The surface this binder covers is mostly loops, with a little strand alongside, and it is rich in lysine, arginine and asparagine. It belongs to a phospholipid-binding protein from Psychrobacter.

Here is the target: MAKKVPEGQQCLNYNGKSPATPSMTVSNIPTGAESLVFVYNDVSNKRMQHGGHGIVEFALPEGATSAEVPRVFGHTYEVPVGIEMVAEYRNRKGEAGGAYKPPCSGGKNHLYTVDVQAWQGDSVLAETTVEMGRY

And here is our starting nanobody: QVQLAESGGGLVQPGGSLRLSCSASGGDFDDTDFGWYRQAPGKQRELVASILDDDDPETNYADSVKGRFTISRDNVEKRVYLEMNNLKPEDTAVYYCNADDDDDEYWGQGTQVTVSS

Predicted complex (target, then binder):
């Protein structure tokens, strides 16, 4: 049952190749949701379990019940149209910052997840956690 | 600050065995993930085996070494081992100990393993 992070989608330090967030179509979005918030985690790393790999927000069109969410490239503050950085990823001393840190365990088989939250104002209407894979 | 020192490399015939040892000093050994990586001339460094930091540490192996190599850790002596059996010429490389304590990543100087008749 071990989903793996695709080769090349790991961080640049371990020979990633234009790594970015997984392509995602989000369905069954609750009525009234104004945005989707994506919380990227390494759940095998205590310091990275709550958005340590970055947090971004995608603005929803009015009435949307599904959305195609653009990929966010790692290791940069640049984000696609419709995406805002909520929190930059946690980085090690001397690393460049950015909106998304790709999986970076060095192949130690850490589990990477994303929490997908539907927001209306200050309320979370729904949340689910999706496995991105192991790396 | 973690300091790593590898030992146990050498020249061995195909089918032979070696045991690599990595001593770790400084830092918090119990909260540190460890790995063995290798790099052959002209190739990228690759993970060989890893072991996580809990009481029943999860291990992971490269497909090319599964069933032949075993990683282990001794939390009392603060050492990490790689037991290598049924060695093949393609296992020839410099082997590096790696430590990751969630704040920083550390590397040893490497130990040469040569598998040749």
């Amino acid at each position: 049952m071990a989903k793996k992070v695709p080769e090349g989608q790991q961080c640049l330090n371990y020979n990633g190749k234009s790594p970015a967030t997984p392509s995602m179509t989000v369905s069954n979005i609750p009525t009234g949701a104004e945005s989707l918030v994506f919380v990227y985690n390494d759940v095998s790393n205590k310091r990275m379990q709550h958005g340590g790999h970055g947090i971004v927000e995608f603005a929803l069109p009015e009435g949307a019940t599904s959305a195609e969410v653009p990929r966010v490239f790692g290791h940069t503050y640049e984000v696609p149209v419709g995406i805002e950085m909520v929190a930059e990823y946690r980085n090690r001393k001397g690393e460049a910052g950015g909106a998304y840190k790709p999986p970076c365990s060095g192949g130690k088989n850490h589990l990477y997840t994303v929490d997908v939250q539907a927001w209306q104002g200050d309320s979370v209407l729904a949340e689910t956690t999706v496995e991105m894979g192991r790396y | 600050q973690v300091q790593l020192a590898e030992s146990g490399g050498g020249l061995v015939q195909p089918g032979g065995s070696l045991r690599l040892s990595c001593s770790a000093s400084g830092g918090d050994f119990d909260d540190t993930d460890f790995g063995w990586y290798r790099q052959a001339p002209g190739k990228q460094r690759e993970l060989v085996a890893s072991i996580l930091d809990d009481d029943d540490p999860e291990t992971n192996y490269a497909d090319s070494v599964k069933g032949r190599f075993t990683i282990s850790r001794d939390n009392v002596e603060k050492r990490v081992y790689l037991e290598m059996n049924n060695l093949k010429p393609e296992d020839t490389a410099v082997y590096y100990c790696n430590a990751d304590d969630d704040d920083d990543e550390y590397w040893g100087q490497g130990t040469q393993v040569t598998v040749s008749s």

Numbering runs sequentially along each chain, without an antibody scheme. Every structure and every effect on binding comes from computation, not measurement. Each candidate is made from the best design so far, the baseline. We begin with a baseline that cannot be placed reliably on the target.

Our first candidate combines L52E in CDR2 with N98R in CDR3. Under these edits, predicted affinity goes down. Two neutral side chains become charged, but without a dependable pose we cannot say what either touches.

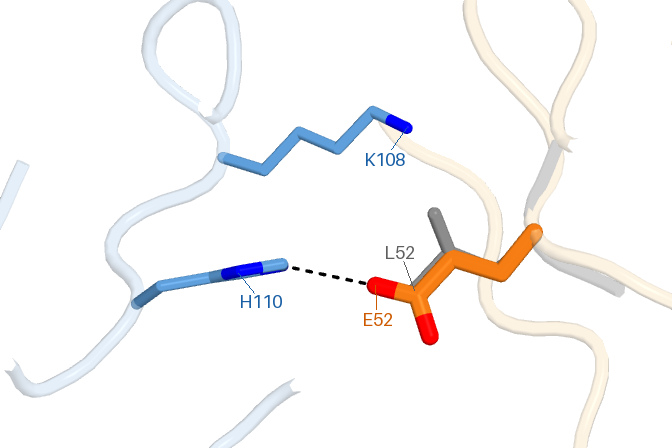
L52E near target Lys108 and His110, with the old binder laid onto the new pose, the old side chain gray, the new orange and target residues blue. Only one of the repeated predictions is pictured each time, with dashes for its possible hydrogen bonds; some don't hold up in repeat predictions, and the text doesn't count them.

The binder bearing E105Q is predicted to stick less well than the baseline. This CDR3 edit swaps an acid for an amide of similar size, and no trustworthy contacts explain the drop.

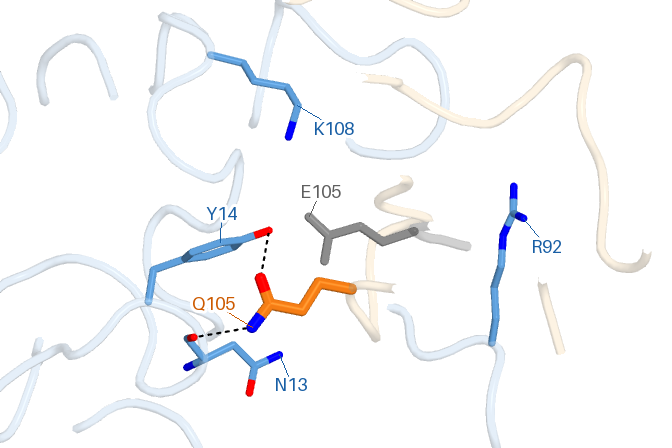
E105Q with target Asn13, Tyr14, Arg92 and Lys108.

The variant with D104V and E105R is expected to lose affinity. Two CDR3 acids give way to a branched hydrophobe and a cation. The pose stays uncertain, and either edit could be responsible.

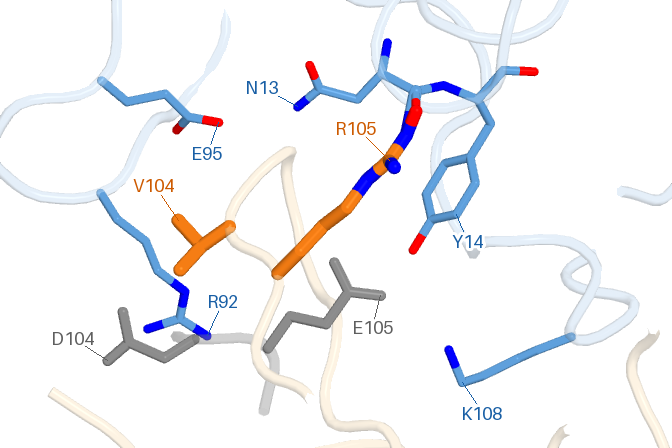
D104V and E105R with target Asn13, Tyr14, Arg92, Glu95 and Lys108.

After N98S, the binder shows a computed loss in affinity. Serine is polar but shorter than asparagine, so reach may matter, though we have no settled pose to check.

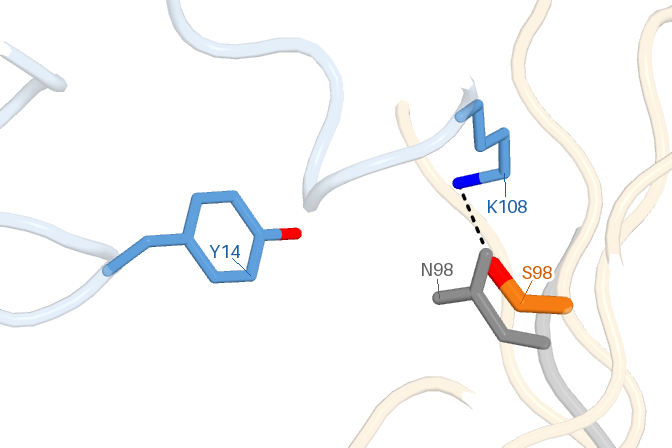
N98S beside target Tyr14 and Lys108.

With D100P installed, we have a predicted inferior binder. Proline removes a charge and constrains the CDR3 backbone; with the complex undefined, we cannot tell which matters.

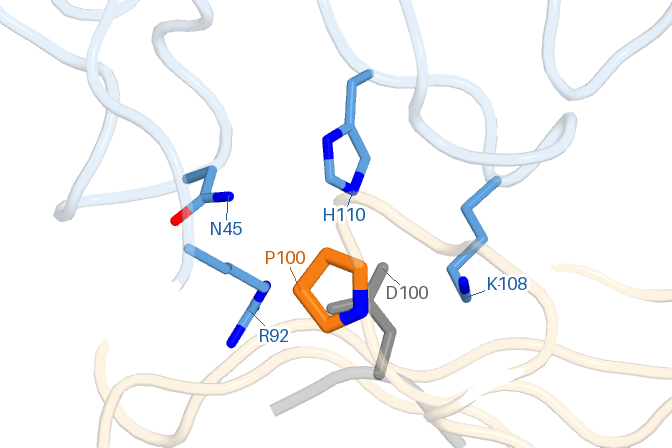
D100P with target Asn45, Arg92, Lys108 and His110.

The D101E variant is modelled as binding less strongly. The charge is kept and the side chain grows by one methylene, a cost for which we have no structural explanation.

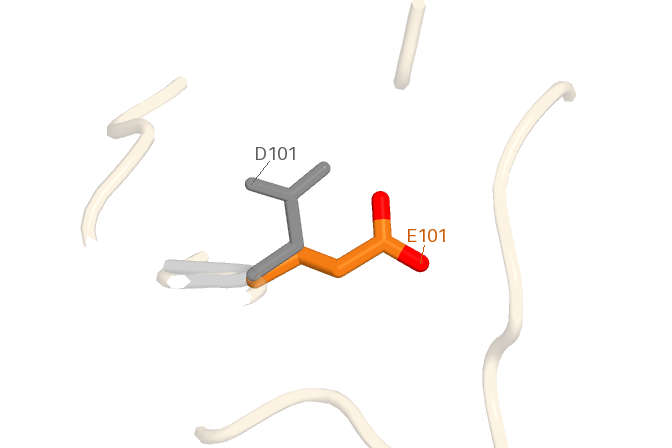
D101E, with no target residue near enough to draw.

Under D100E and D103F together, predicted affinity falls. One CDR3 acid lengthens and another becomes an aromatic ring. Placement remains unclear, and we cannot separate their effects.

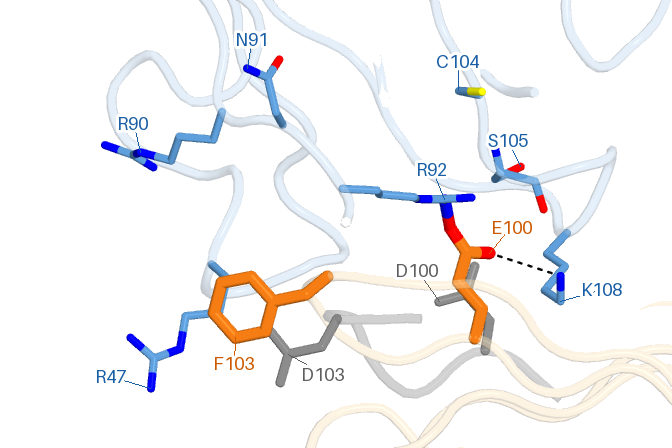
D100E and D103F with target Arg47, Arg90, Asn91, Arg92 and Lys108.

The binder bearing D104E is expected to stick about as well as the baseline. A longer acid seems tolerated at this CDR3 position, though its partners are unknown. The edit is not kept.

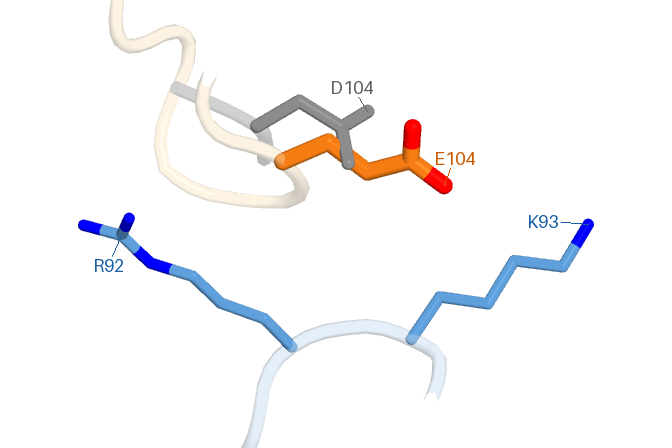
D104E beside target Arg92 and Lys93.

The candidate pairing D100E with D103L is predicted to lose affinity. Again there is no reliable pose. Both leucine and phenylalanine have come with D100E, so we cannot simply blame a hydrophobe at binder position 103.

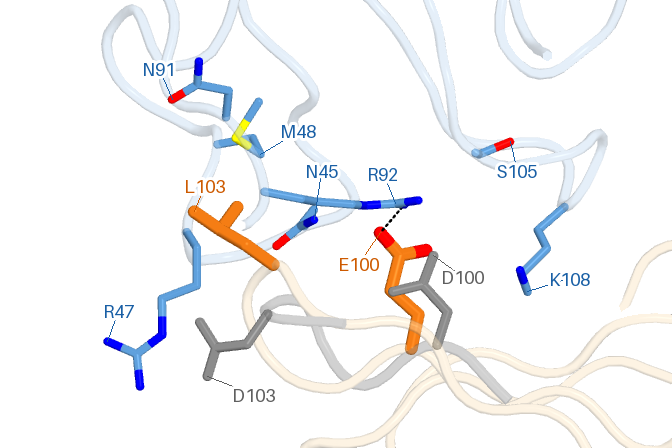
D100E and D103L with target Asn45, Arg47, Met48, Asn91 and Arg92.

After E58R, the binder shows a modelled loss in affinity. Reversing this CDR2 charge could be unfavorable near a basic surface, but no firm contacts back that inference. Our baseline is still the starting design.

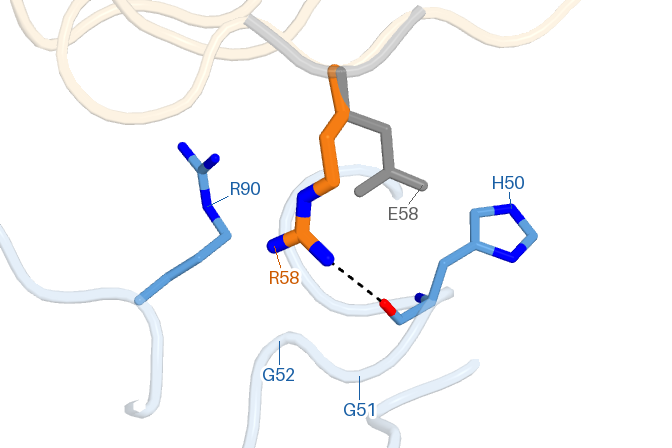
E58R near target His50, Gly51, Gly52 and Arg90, with the old binder laid onto the new pose.

With D102K installed, the nanobody is predicted to be a superior binder. Now we have a pose we can read, with binder Lys102 resting against target Asn45 and Arg47. Lysine beside arginine is hardly charge pairing, so the benefit may come from interrupting CDR3's run of aspartates. This becomes the baseline.

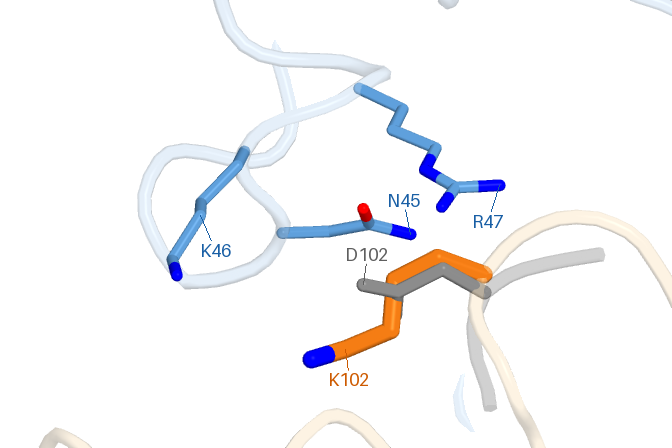
D102K with target Asn45, Lys46 and Arg47.

The D56S variant binds more strongly, by prediction. Neither aspartate nor serine at this CDR2 position keeps a lasting contact with the target, but nearby binder Leu52 now leans on target Lys108. The effect may be indirect, with a less acidic loop settling differently. We carry D56S forward alongside D102K.

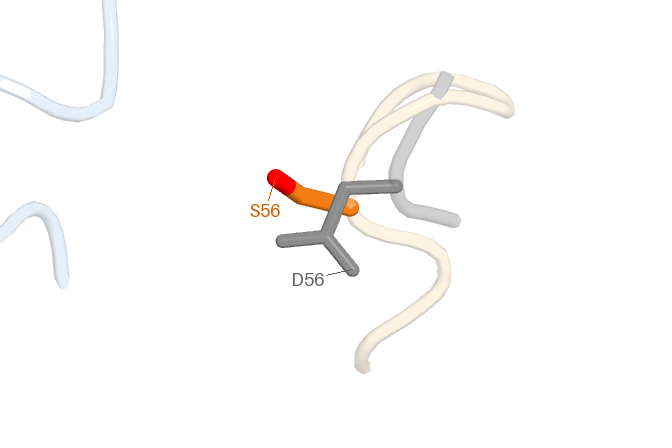
D56S, with no target residue near enough to draw.

Under D55R and D100E, computed affinity drops sharply. In the baseline, binder Asp55 has no regular target partner, while Asp100 forms a salt bridge with target Arg92. Afterward, the pose is uncertain again. A longer acid may fit that bridge poorly, or the new arginine may be repelled by the basic surface.

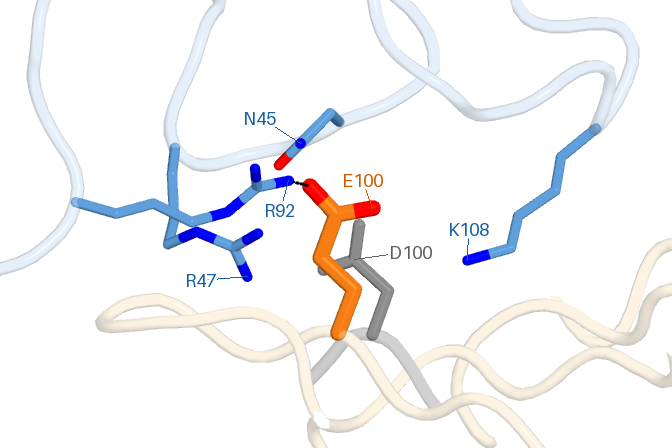
D100E with target Asn45, Arg47, Arg92 and Lys108.

The binder bearing D33Q and D100G is predicted to stick far less well than the baseline. Binder Asp33, in CDR1, had been lying against target Lys108, and Asp100 pairing with target Arg92. Removing two acids that face basic residues plausibly explains why the pose is lost, though we cannot divide the blame.

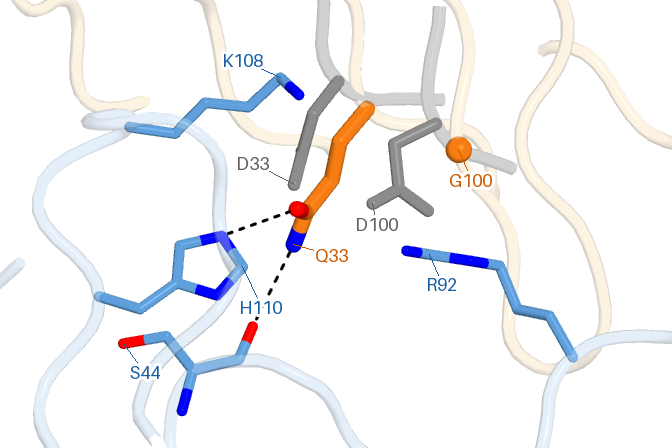
D33Q and D100G with target Ser44, Arg92, Lys108 and His110.

The candidate with E58D and N98E is expected to lose a great deal of affinity. In the baseline, binder Glu58 only grazes target Asn109 and Arg134, whereas binder Asn98 hydrogen-bonds to target Lys108. The edited binder has no clear placement. Position 98 is the likelier culprit, since serine alone also hurt there, but this pair does not prove it.

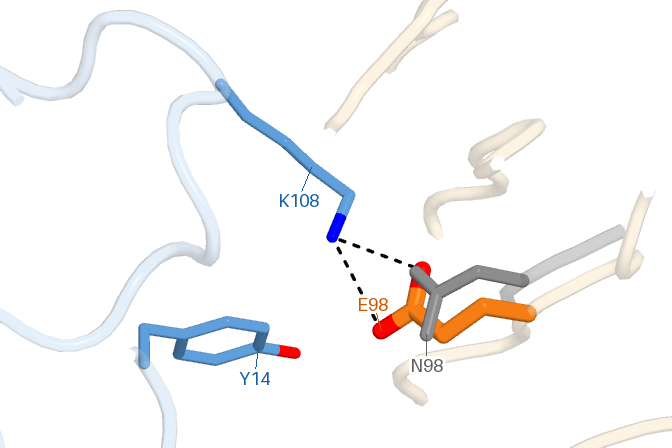
N98E beside target Tyr14 and Lys108.

After K102G and E105P, the binder shows a predicted gain in affinity. Binder position 102 gives up its packing against target Asn45 and Arg47, and the glycine backbone hydrogen-bonds to target Lys101. At binder position 105, glutamate's hydrogen bond to target Tyr14 gives way to a proline ring lying against target Asn13 and Tyr14.

The changes spread. Binder Asn98 gains a hydrogen bond to target Tyr14, binder Asp103 gains one to the backbone of target Arg92, and binder Gln1 settles against that arginine. Meanwhile, binder Asp100 loses its salt bridge to it, and binder Gln44 and Asn60 leave target Asn15 and Asn109, respectively. Flexible glycine and rigid proline may together reshape CDR3. Neither earns the credit alone, and both join the baseline.

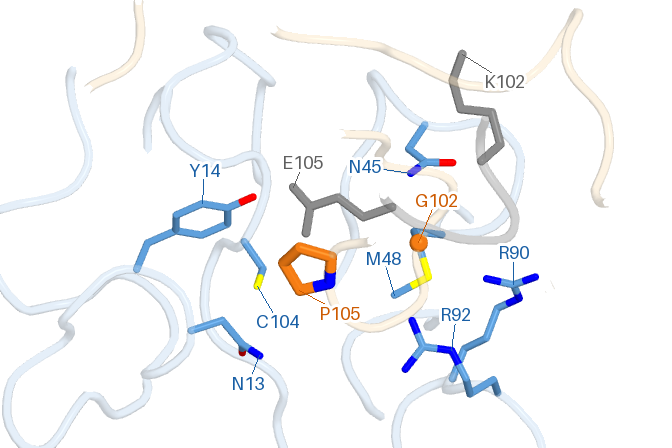
K102G and E105P with target Asn13, Tyr14, Asn45, Met48, Arg90, Arg92 and Cys104.

With D103Q installed, the nanobody is modelled as an inferior binder. Binder Asp103 had a salt bridge to target Arg90 and a backbone hydrogen bond to target Lys101. Glutamine loses both, although it keeps the contacts with target Arg92 and also touches Asn91. Nearby, binder Asp104 trades hydrogen bonds to target Asn91 for packing against target Glu95, and binder Gln1 leaves target Arg92. A new salt bridge from binder Asp101 to that arginine apparently cannot compensate, which suggests that the charge at 103 matters. We keep the aspartate.

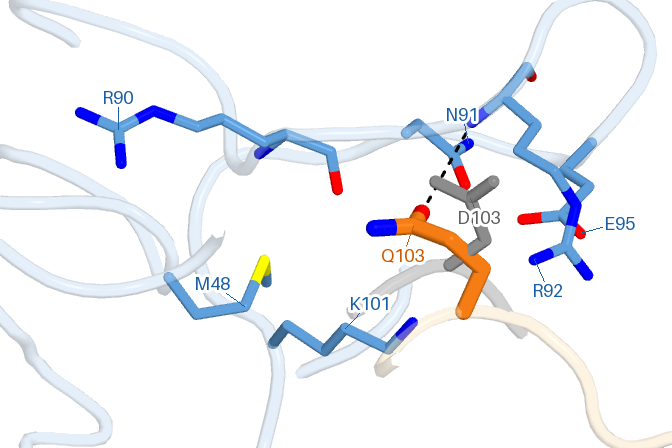
D103Q with target Met48, Arg90, Asn91, Arg92, Glu95 and Lys101.

So the best design overall carries D56S, D102G (by way of lysine) and E105P. It is predicted to bind far better than the start, with moderate confidence in its interface.

Here is its sequence: QVQLAESGGGLVQPGGSLRLSCSASGGDFDDTDFGWYRQAPGKQRELVASILDDDSPETNYADSVKGRFTISRDNVEKRVYLEMNNLKPEDTAVYYCNADDGDDPYWGQGTQVTVSS

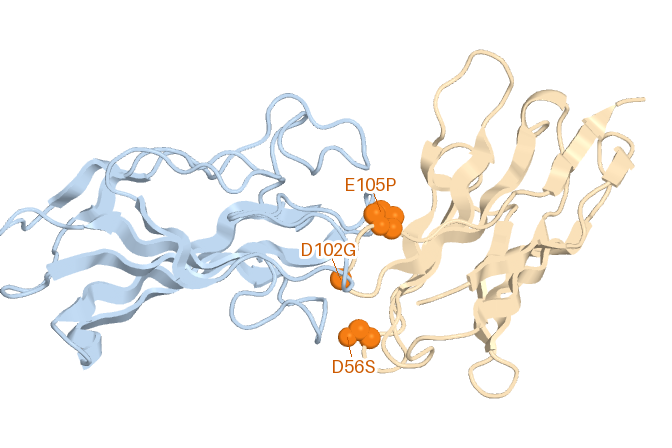
The final complex, target pale blue and binder pale orange, with side chains that differ from the start as orange spheres.

What does this target want from a binder? The predictions favor acids placed where they meet its basic side chains: binder Asp103 at target Arg90, binder Asp104 at target Lys101, and binder Asp31 and Asp55 at target Lys46. Binder Asp33 adds a hydrogen bond to target His110. They also favor a short amide at binder position 98, linking target Tyr14 and Lys108.

Rings supply much of the modelled packing. Binder Tyr37, Pro105 and Trp107 gather around target Tyr14, and binder Tyr106 lies against target Arg92, though none of these aromatics has been varied here.

Yet more negative charge is not always favored. The predictions prefer serine at binder position 56, and glycine at 102 together with proline at 105. They argue against replacing binder Asn98 or Asp103, lengthening Asp101, or putting arginine at 58. Be cautious with binder Asp100 as well. It ends up near a like charge, target Asp42, but every candidate that changes it, usually alongside another edit, is predicted to bind less well.